Biochemist: The site on this target, a metal-binding protein from Rhodobacterales, mixes positive charges with an oily tryptophan and exposed backbone. How does a minibinder satisfy all three?

Target: MRDETVPATELLICTKCRRGQEVGDDAVRPGAALHRELSETGLPEGIRLTEVECLSNCSQGCTIALRGPGRWTFVFGNLHETNHLDTIRDGAARYRDTPDGLVPWRERPEHFRKNCIARIPPMEAQNV

Starting binder: QSRFERLFRLALEYLRRNGIDSEGSAAYIARMILDGDEPEILEEFDEDDDPEIRRIAAEMRRILQ

This is the structural model for those sequences.
């Protein structure tokens, strides 16, 4: 890995996610635990982990998004902070390896096929 | 019912037969099918070992006609 200043892939994690559970203000939320586990155990090369406060899917979380410059953004729900770590790593690597973020349907992890909740087109460049 | 709503109900049935109760994911699948953006979805449903999933695929194709 060279320089992270131009990572092809960013993994966004909603750290406020409760997975539909009541969580006290002082307790670690499932989304925060997911972020911690990925930070501590690592992600494939070229994938930057980014916290976001909310992806508007707290009852069906945990929720992540994969994005990158010029790439479609994908949002996935129903992720568990310990059970899906390898699924996230595999899916993020496959996303990273595409030029446009469009992993062919049959090459996606099963969880990403059945729990995708949004696909967002890349931003169009202006004045460039 | 609109074509999207009919596809949405079938997509939700598909997901629930797979143990997933997610309206967000059902809406995504229905939109992809309605707009023709992910043609492999129905192709995979056609090949499913569960005959009820194959019935769902046939119904979805009928809606698209």
């Amino acid at each position: 890995m060279r320089d992270e200043t131009v990572p092809a892939t960013e993994l966004l994690i909603c750290t406020k996610c409760r997975r539909g559970q009541e969580v006290g203000d002082d307790a670690v939320r499932p989304g925060a635990a997911l972020h911690r586990e990925l930070s501590e155990t690592g992600l494939p090369e070229g994938i930057r982990l980014t916290e976001v406060e909310c992806l508007s899917n707290c009852s069906q979380g945990c929720t992540i998004a994969l994005r990158g410059p010029g790439r479609w953004t994908f949002v996935f729900g129903n992720l568990h902070e310990t059970n899906h770590l390898d699924t996230i790593r595999d899916g993020a690597a496959r996303y990273r390896d595409t030029p446009d973020g469009l992993v062919p349907w049959r090459e996606r992890p099963e969880h990403f096929r059945k729990n995708c909740i949004a696909r967002i087109p890349p931003m169009e460049a202006q004045n460039v | 019912q609109s074509r999207f709503e009919r596809l949405f109900r079938l997509a939700l049935e598909y997901l629930r037969r797979n143990g997933i109760d997610s309206e967000g994911s059902a809406a995504y699948i229905a939109r992809m099918i309605l707009d023709g953006d992910e043609p492999e979805i129905l192709e995979e449903f056609d090949e499913d070992d569960d005959p009820e999933i194959r019935r769902i695929a046939a119904e979805m194709r009928r809606i698209l006609q």

Structural biologist: We can compare binder mutants with the current lead, initially that starting sequence. All structures and binding effects here are computed, not measured, and may be mistaken.

Biochemist: Do S25D and E40A together damage the interface?

Structural biologist: Yes, predicted binding suffers badly, and no reliable pose emerges. In the lead, S25 on helix 2 hydrogen-bonds to the backbone of target K114 and C116, and E40 on helix 3 to that of target W105. Aspartate may suit backbone carbonyls poorly, and alanine's side chain cannot hydrogen-bond. Either could be responsible.

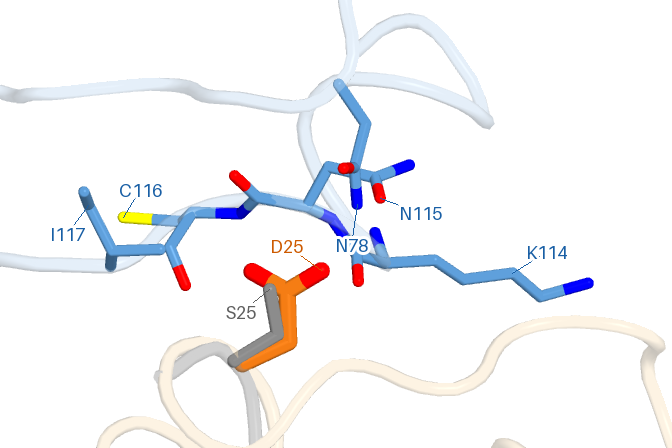
S25D on the lead's pose near target K114, N115 and C116, with the old side chain gray, the new orange and target residues blue. In every panel, a dashed line is a polar contact in that particular model; the discussion ignores those that don't recur across predictions.

Biochemist: How would D21N change the interaction?

Structural biologist: The prediction is essentially unchanged. This loop residue only grazes target Q60 in either form, so its charge seems dispensable.

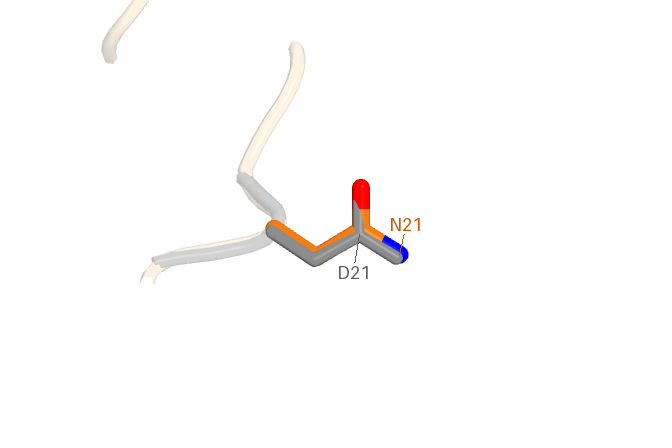
D21N, with no target residue near enough to draw.

Biochemist: What is the expected effect of I41V?

Structural biologist: It is expected to diminish binding. Valine still meets target W105 from helix 3, but is a carbon shorter. Binder M32 switches from target R119 to W105, and binder Y28 loses target A118, suggesting that the smaller residue unsettles nearby packing.

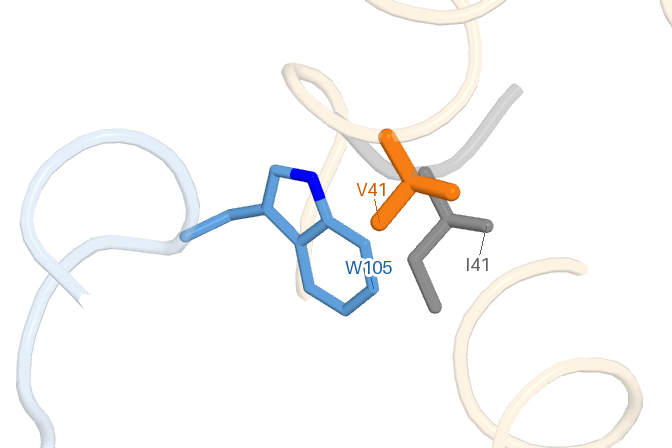
I41V beside target W105.

Biochemist: Does Y28Q hurt the interface?

Structural biologist: Yes, binding suffers in the model. Y28 on helix 2 lies along target residues C116 to R119. Glutamine keeps most of that contact and hydrogen-bonds to the R119 backbone, but binder S25 loses its bond to C116. A broad ring probably covers this stretch better.

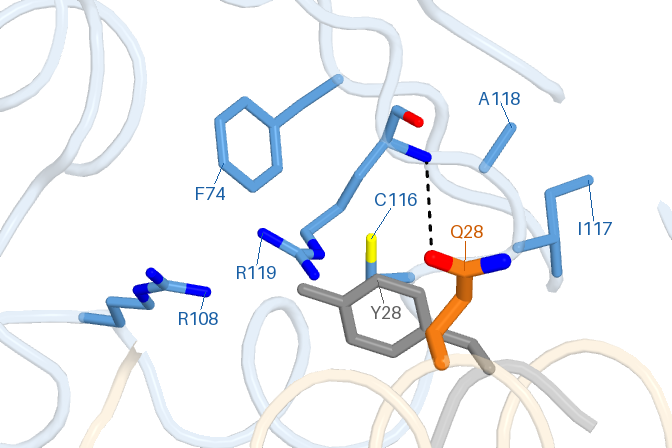
Y28Q with target C116, I117, A118 and R119.

Biochemist: How would I41M with E44L change things?

Structural biologist: They are predicted to weaken binding. Methionine still touches target W105. Leucine rests against target W105 and R106, but gives up E44's hydrogen bond to W105 and salt bridge to target R113. Greasy contact may not repay that loss, though methionine could also contribute.

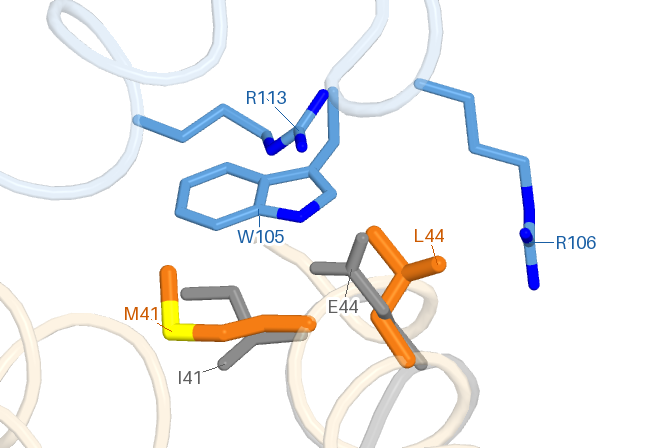
I41M and E44L with target W105, R106 and R113.

Biochemist: What should I expect from D21K?

Structural biologist: No real effect on predicted binding. Lysine merely brushes target Q60 and N78, so even reversing this peripheral charge seems tolerated.

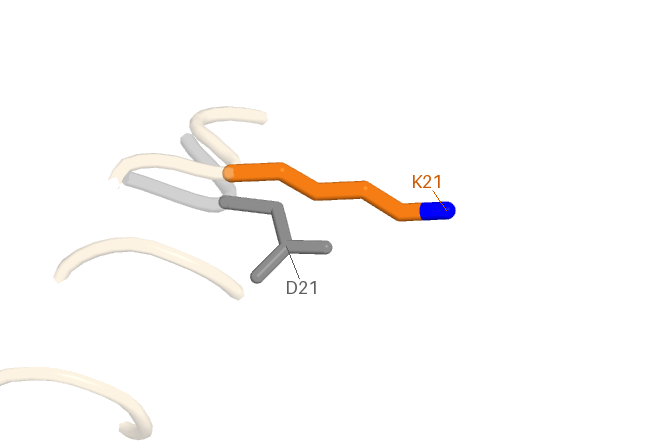
D21K, with no target residue within drawing range.

Biochemist: Is S25L with E47W harmful?

Structural biologist: Yes, severely in the prediction, which finds no dependable pose. Leucine lacks serine's hydroxyl and may crowd the target backbone, while tryptophan cannot make the salt bridge from E47, on helix 3, to target R106. Their effects can't be separated.

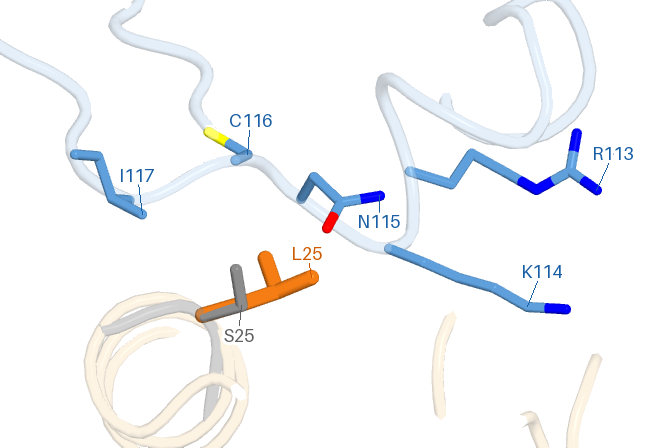
S25L placed on the lead's pose, near target K114, N115 and C116.

Biochemist: What would E43D and E44P do to the interaction?

Structural biologist: They would weaken it greatly, according to the model, leaving the pose uncertain. E43 hardly reaches target R106, whereas E44 binds target W105 and R113. Proline removes that carboxylate and could distort helix 3, making it my main suspect, though it isn't tested alone.

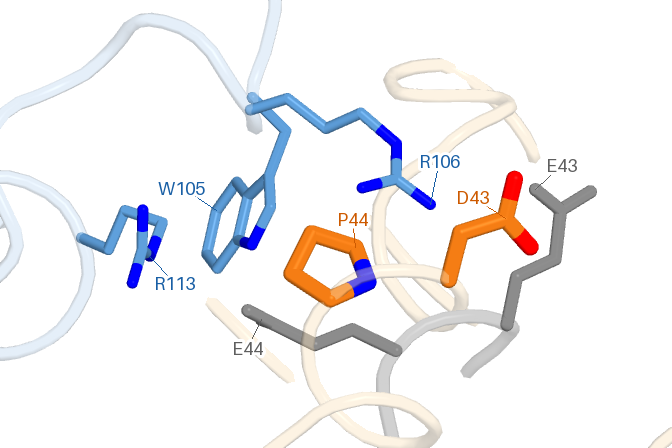
E43D and E44P with target W105, R106 and R113.

Biochemist: What is the forecast for S22F with S25Q?

Structural biologist: Sharply diminished binding is expected, without a credible pose. Loop residue S22 only skims target Q60, and both replacements add bulk. Glutamine can hydrogen-bond, but may be too long for S25's place against the target backbone.

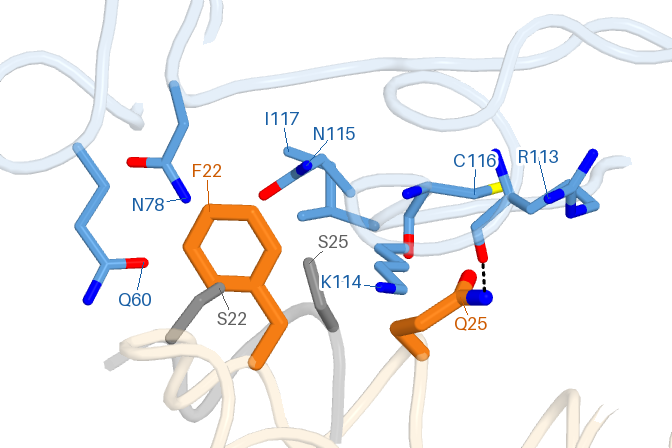
S22F and S25Q near target Q60, K114, N115 and C116.

Biochemist: Does E43A damage the interface?

Structural biologist: No, it is predicted to benefit binding, and this mutant becomes the current lead. Both residues make only glancing contact with target R106, so the contacts don't explain the gain. Alanine may favor the helix or ease repulsion among the binder's neighboring glutamates.

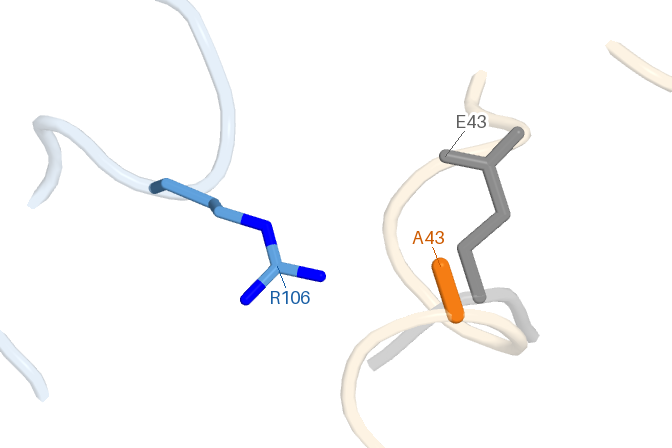
E43A near target R106.

Biochemist: On that lead, how would E38K with I41S alter binding?

Structural biologist: Predicted binding would fall steeply, with no trustworthy pose. Loop residue E38 forms a salt bridge with target R108, which would tend to repel lysine. Serine also strips away the hydrophobic surface that I41 offers target W105. Both plausibly contribute.

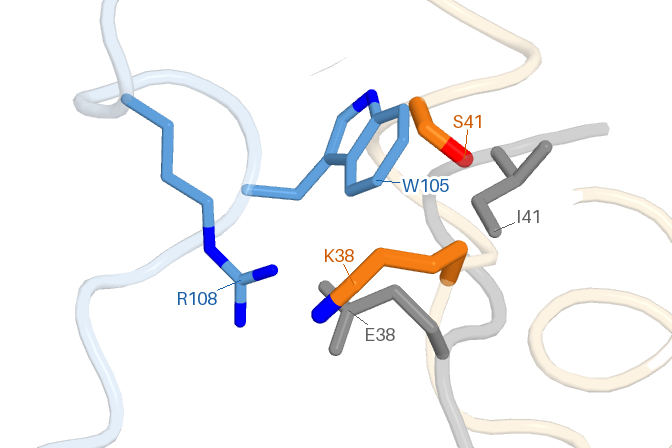
E38K and I41S with target W105 and R108.

Biochemist: What is the expected effect of I20Y?

Structural biologist: Weaker binding is expected. Loop residue I20 nestles against target K114. Tyrosine also reaches target N115, and binder E44 gains packing against target W105, but K114's hydrogen bond passes from binder N18 to binder Y14. The ring may be too bulky for the group surrounding that lysine.

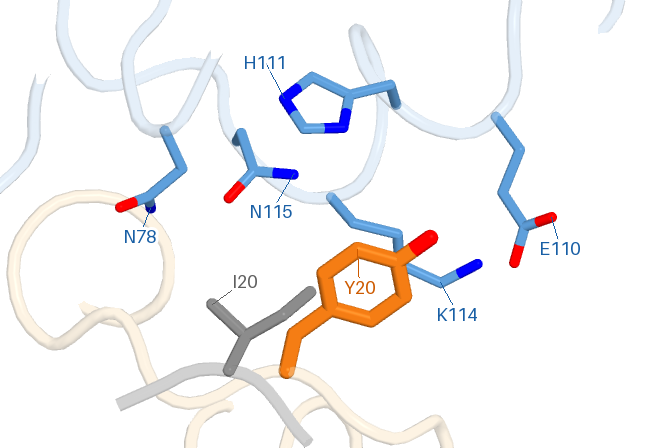
I20Y near target K114 and N115.

Biochemist: Do E40D and I41L harm the interface?

Structural biologist: Yes, modelled binding suffers. Both positions still touch target W105, and aspartate keeps the salt bridge that E40 makes to target R106 in this lead. The contacts offer no explanation, though reach or branching may matter.

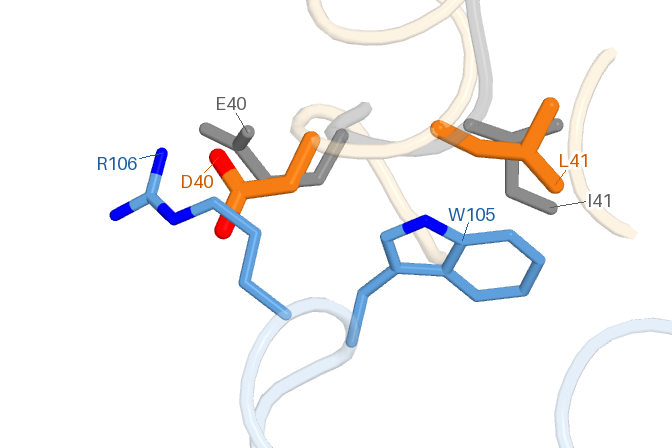
E40D and I41L with target W105 and R106.

Biochemist: How would N18R change the interaction?

Structural biologist: The model says it would weaken it. N18 on helix 1 hydrogen-bonds to target K114 and leans against it. Arginine instead brings a positive charge close to the lysine, probably causing repulsion.

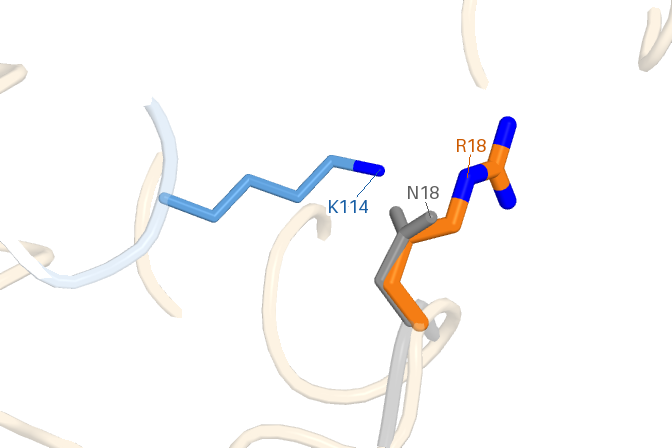
N18R beside target K114.

Biochemist: What do you expect from D21N with S22N?

Structural biologist: Diminished binding is predicted. In this lead, D21's backbone hydrogen-bonds to target Q60. That bond disappears as N22 settles against Q60. D21N alone is neutral in the starting binder, which points to S22N, although the background differs.

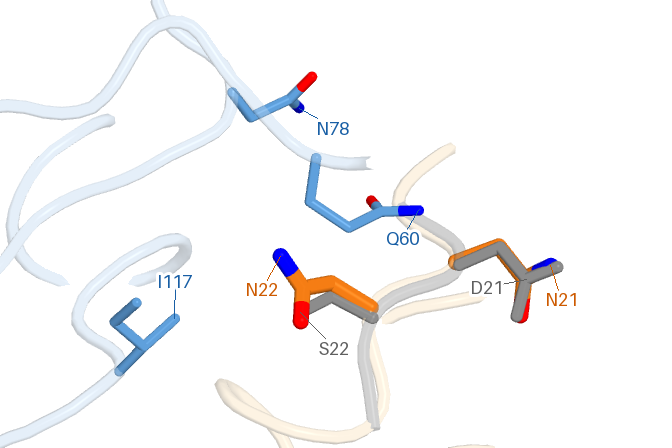
D21N and S22N near target Q60, N78 and I117.

Biochemist: Does I20E hurt binding?

Structural biologist: Yes, heavily in the prediction, and no convincing pose remains. An acid beside target K114 sounds attractive, but lysine also has a long hydrocarbon stem. I infer that position 20 needs to cover that stem with a nonpolar side chain.

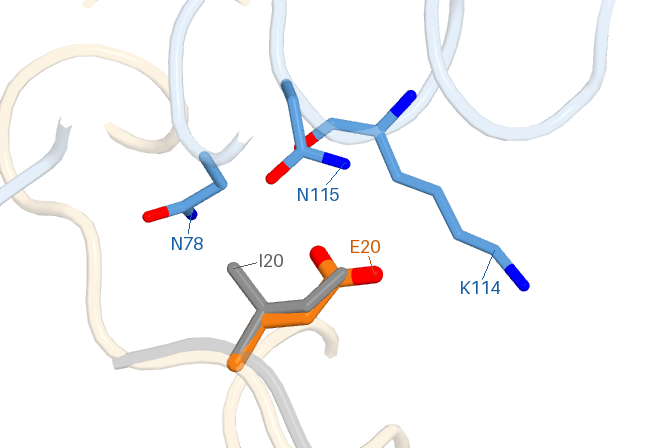
I20E laid on the lead's pose near target N78, K114 and N115.

Biochemist: How would I20V with Y28F change the interaction?

Structural biologist: They are predicted to strengthen it, so both are kept. Valine stays against target K114. Phenylalanine preserves the packing along target C116 to R119, while giving up the hydrogen bond that Y28 makes to target R108 in the E43A lead. The hydroxyl therefore seems dispensable, but the contacts don't explain the gain, and neither mutation can be credited alone.

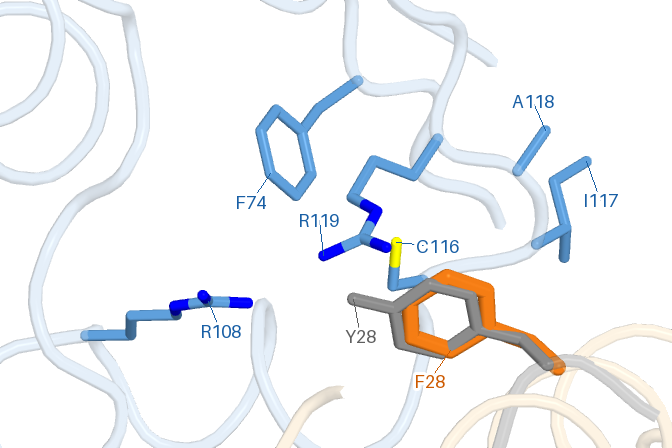
Y28F with target R108, C116, I117, A118 and R119.

Biochemist: Which design is best overall?

Structural biologist: The one carrying I20V, Y28F and E43A. Its predicted binding is far better than the start's, and its interface is modelled with confidence.

Final binder: QSRFERLFRLALEYLRRNGVDSEGSAAFIARMILDGDEPEILAEFDEDDDPEIRRIAAEMRRILQ

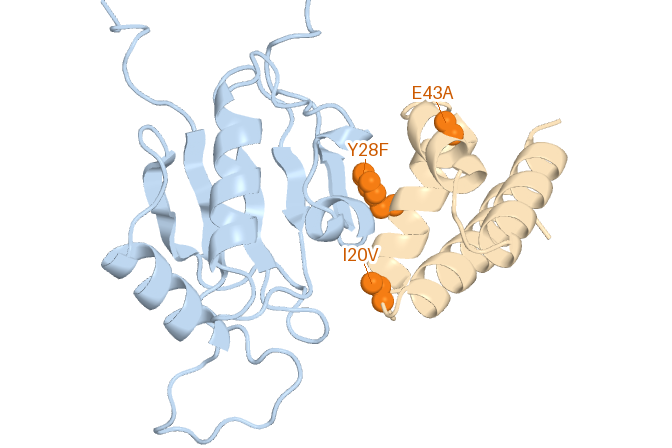
The final complex, with the target pale blue, the binder pale orange and the mutated side chains as orange spheres.

Biochemist: So what does this target want from a binder?

Structural biologist: The predictions favor nonpolar packing edged with well-placed acids. Binder Y14, L15, N18 and a compact hydrophobic residue at 20 surround target K114. Serine at 25 bonds to the target backbone, an aromatic ring at 28 covers target C116 to R119, and isoleucine at 41 meets target W105.

Among the acids, binder D37 pairs with target R119, E38 with R108, E40 and E47 with R106, and E44 with R113. Being near an arginine isn't enough, since alanine is preferred at binder position 43, while the charge at 21 matters little.

The predictions argue against positive charge at binder position 18, an acid or bulky ring at 20, glutamine at 28 and valine at 41. Every mutant replacing S25, E38 or E44 also fares worse, as do the others at I41, but each carries a second mutation, so those warnings are less certain.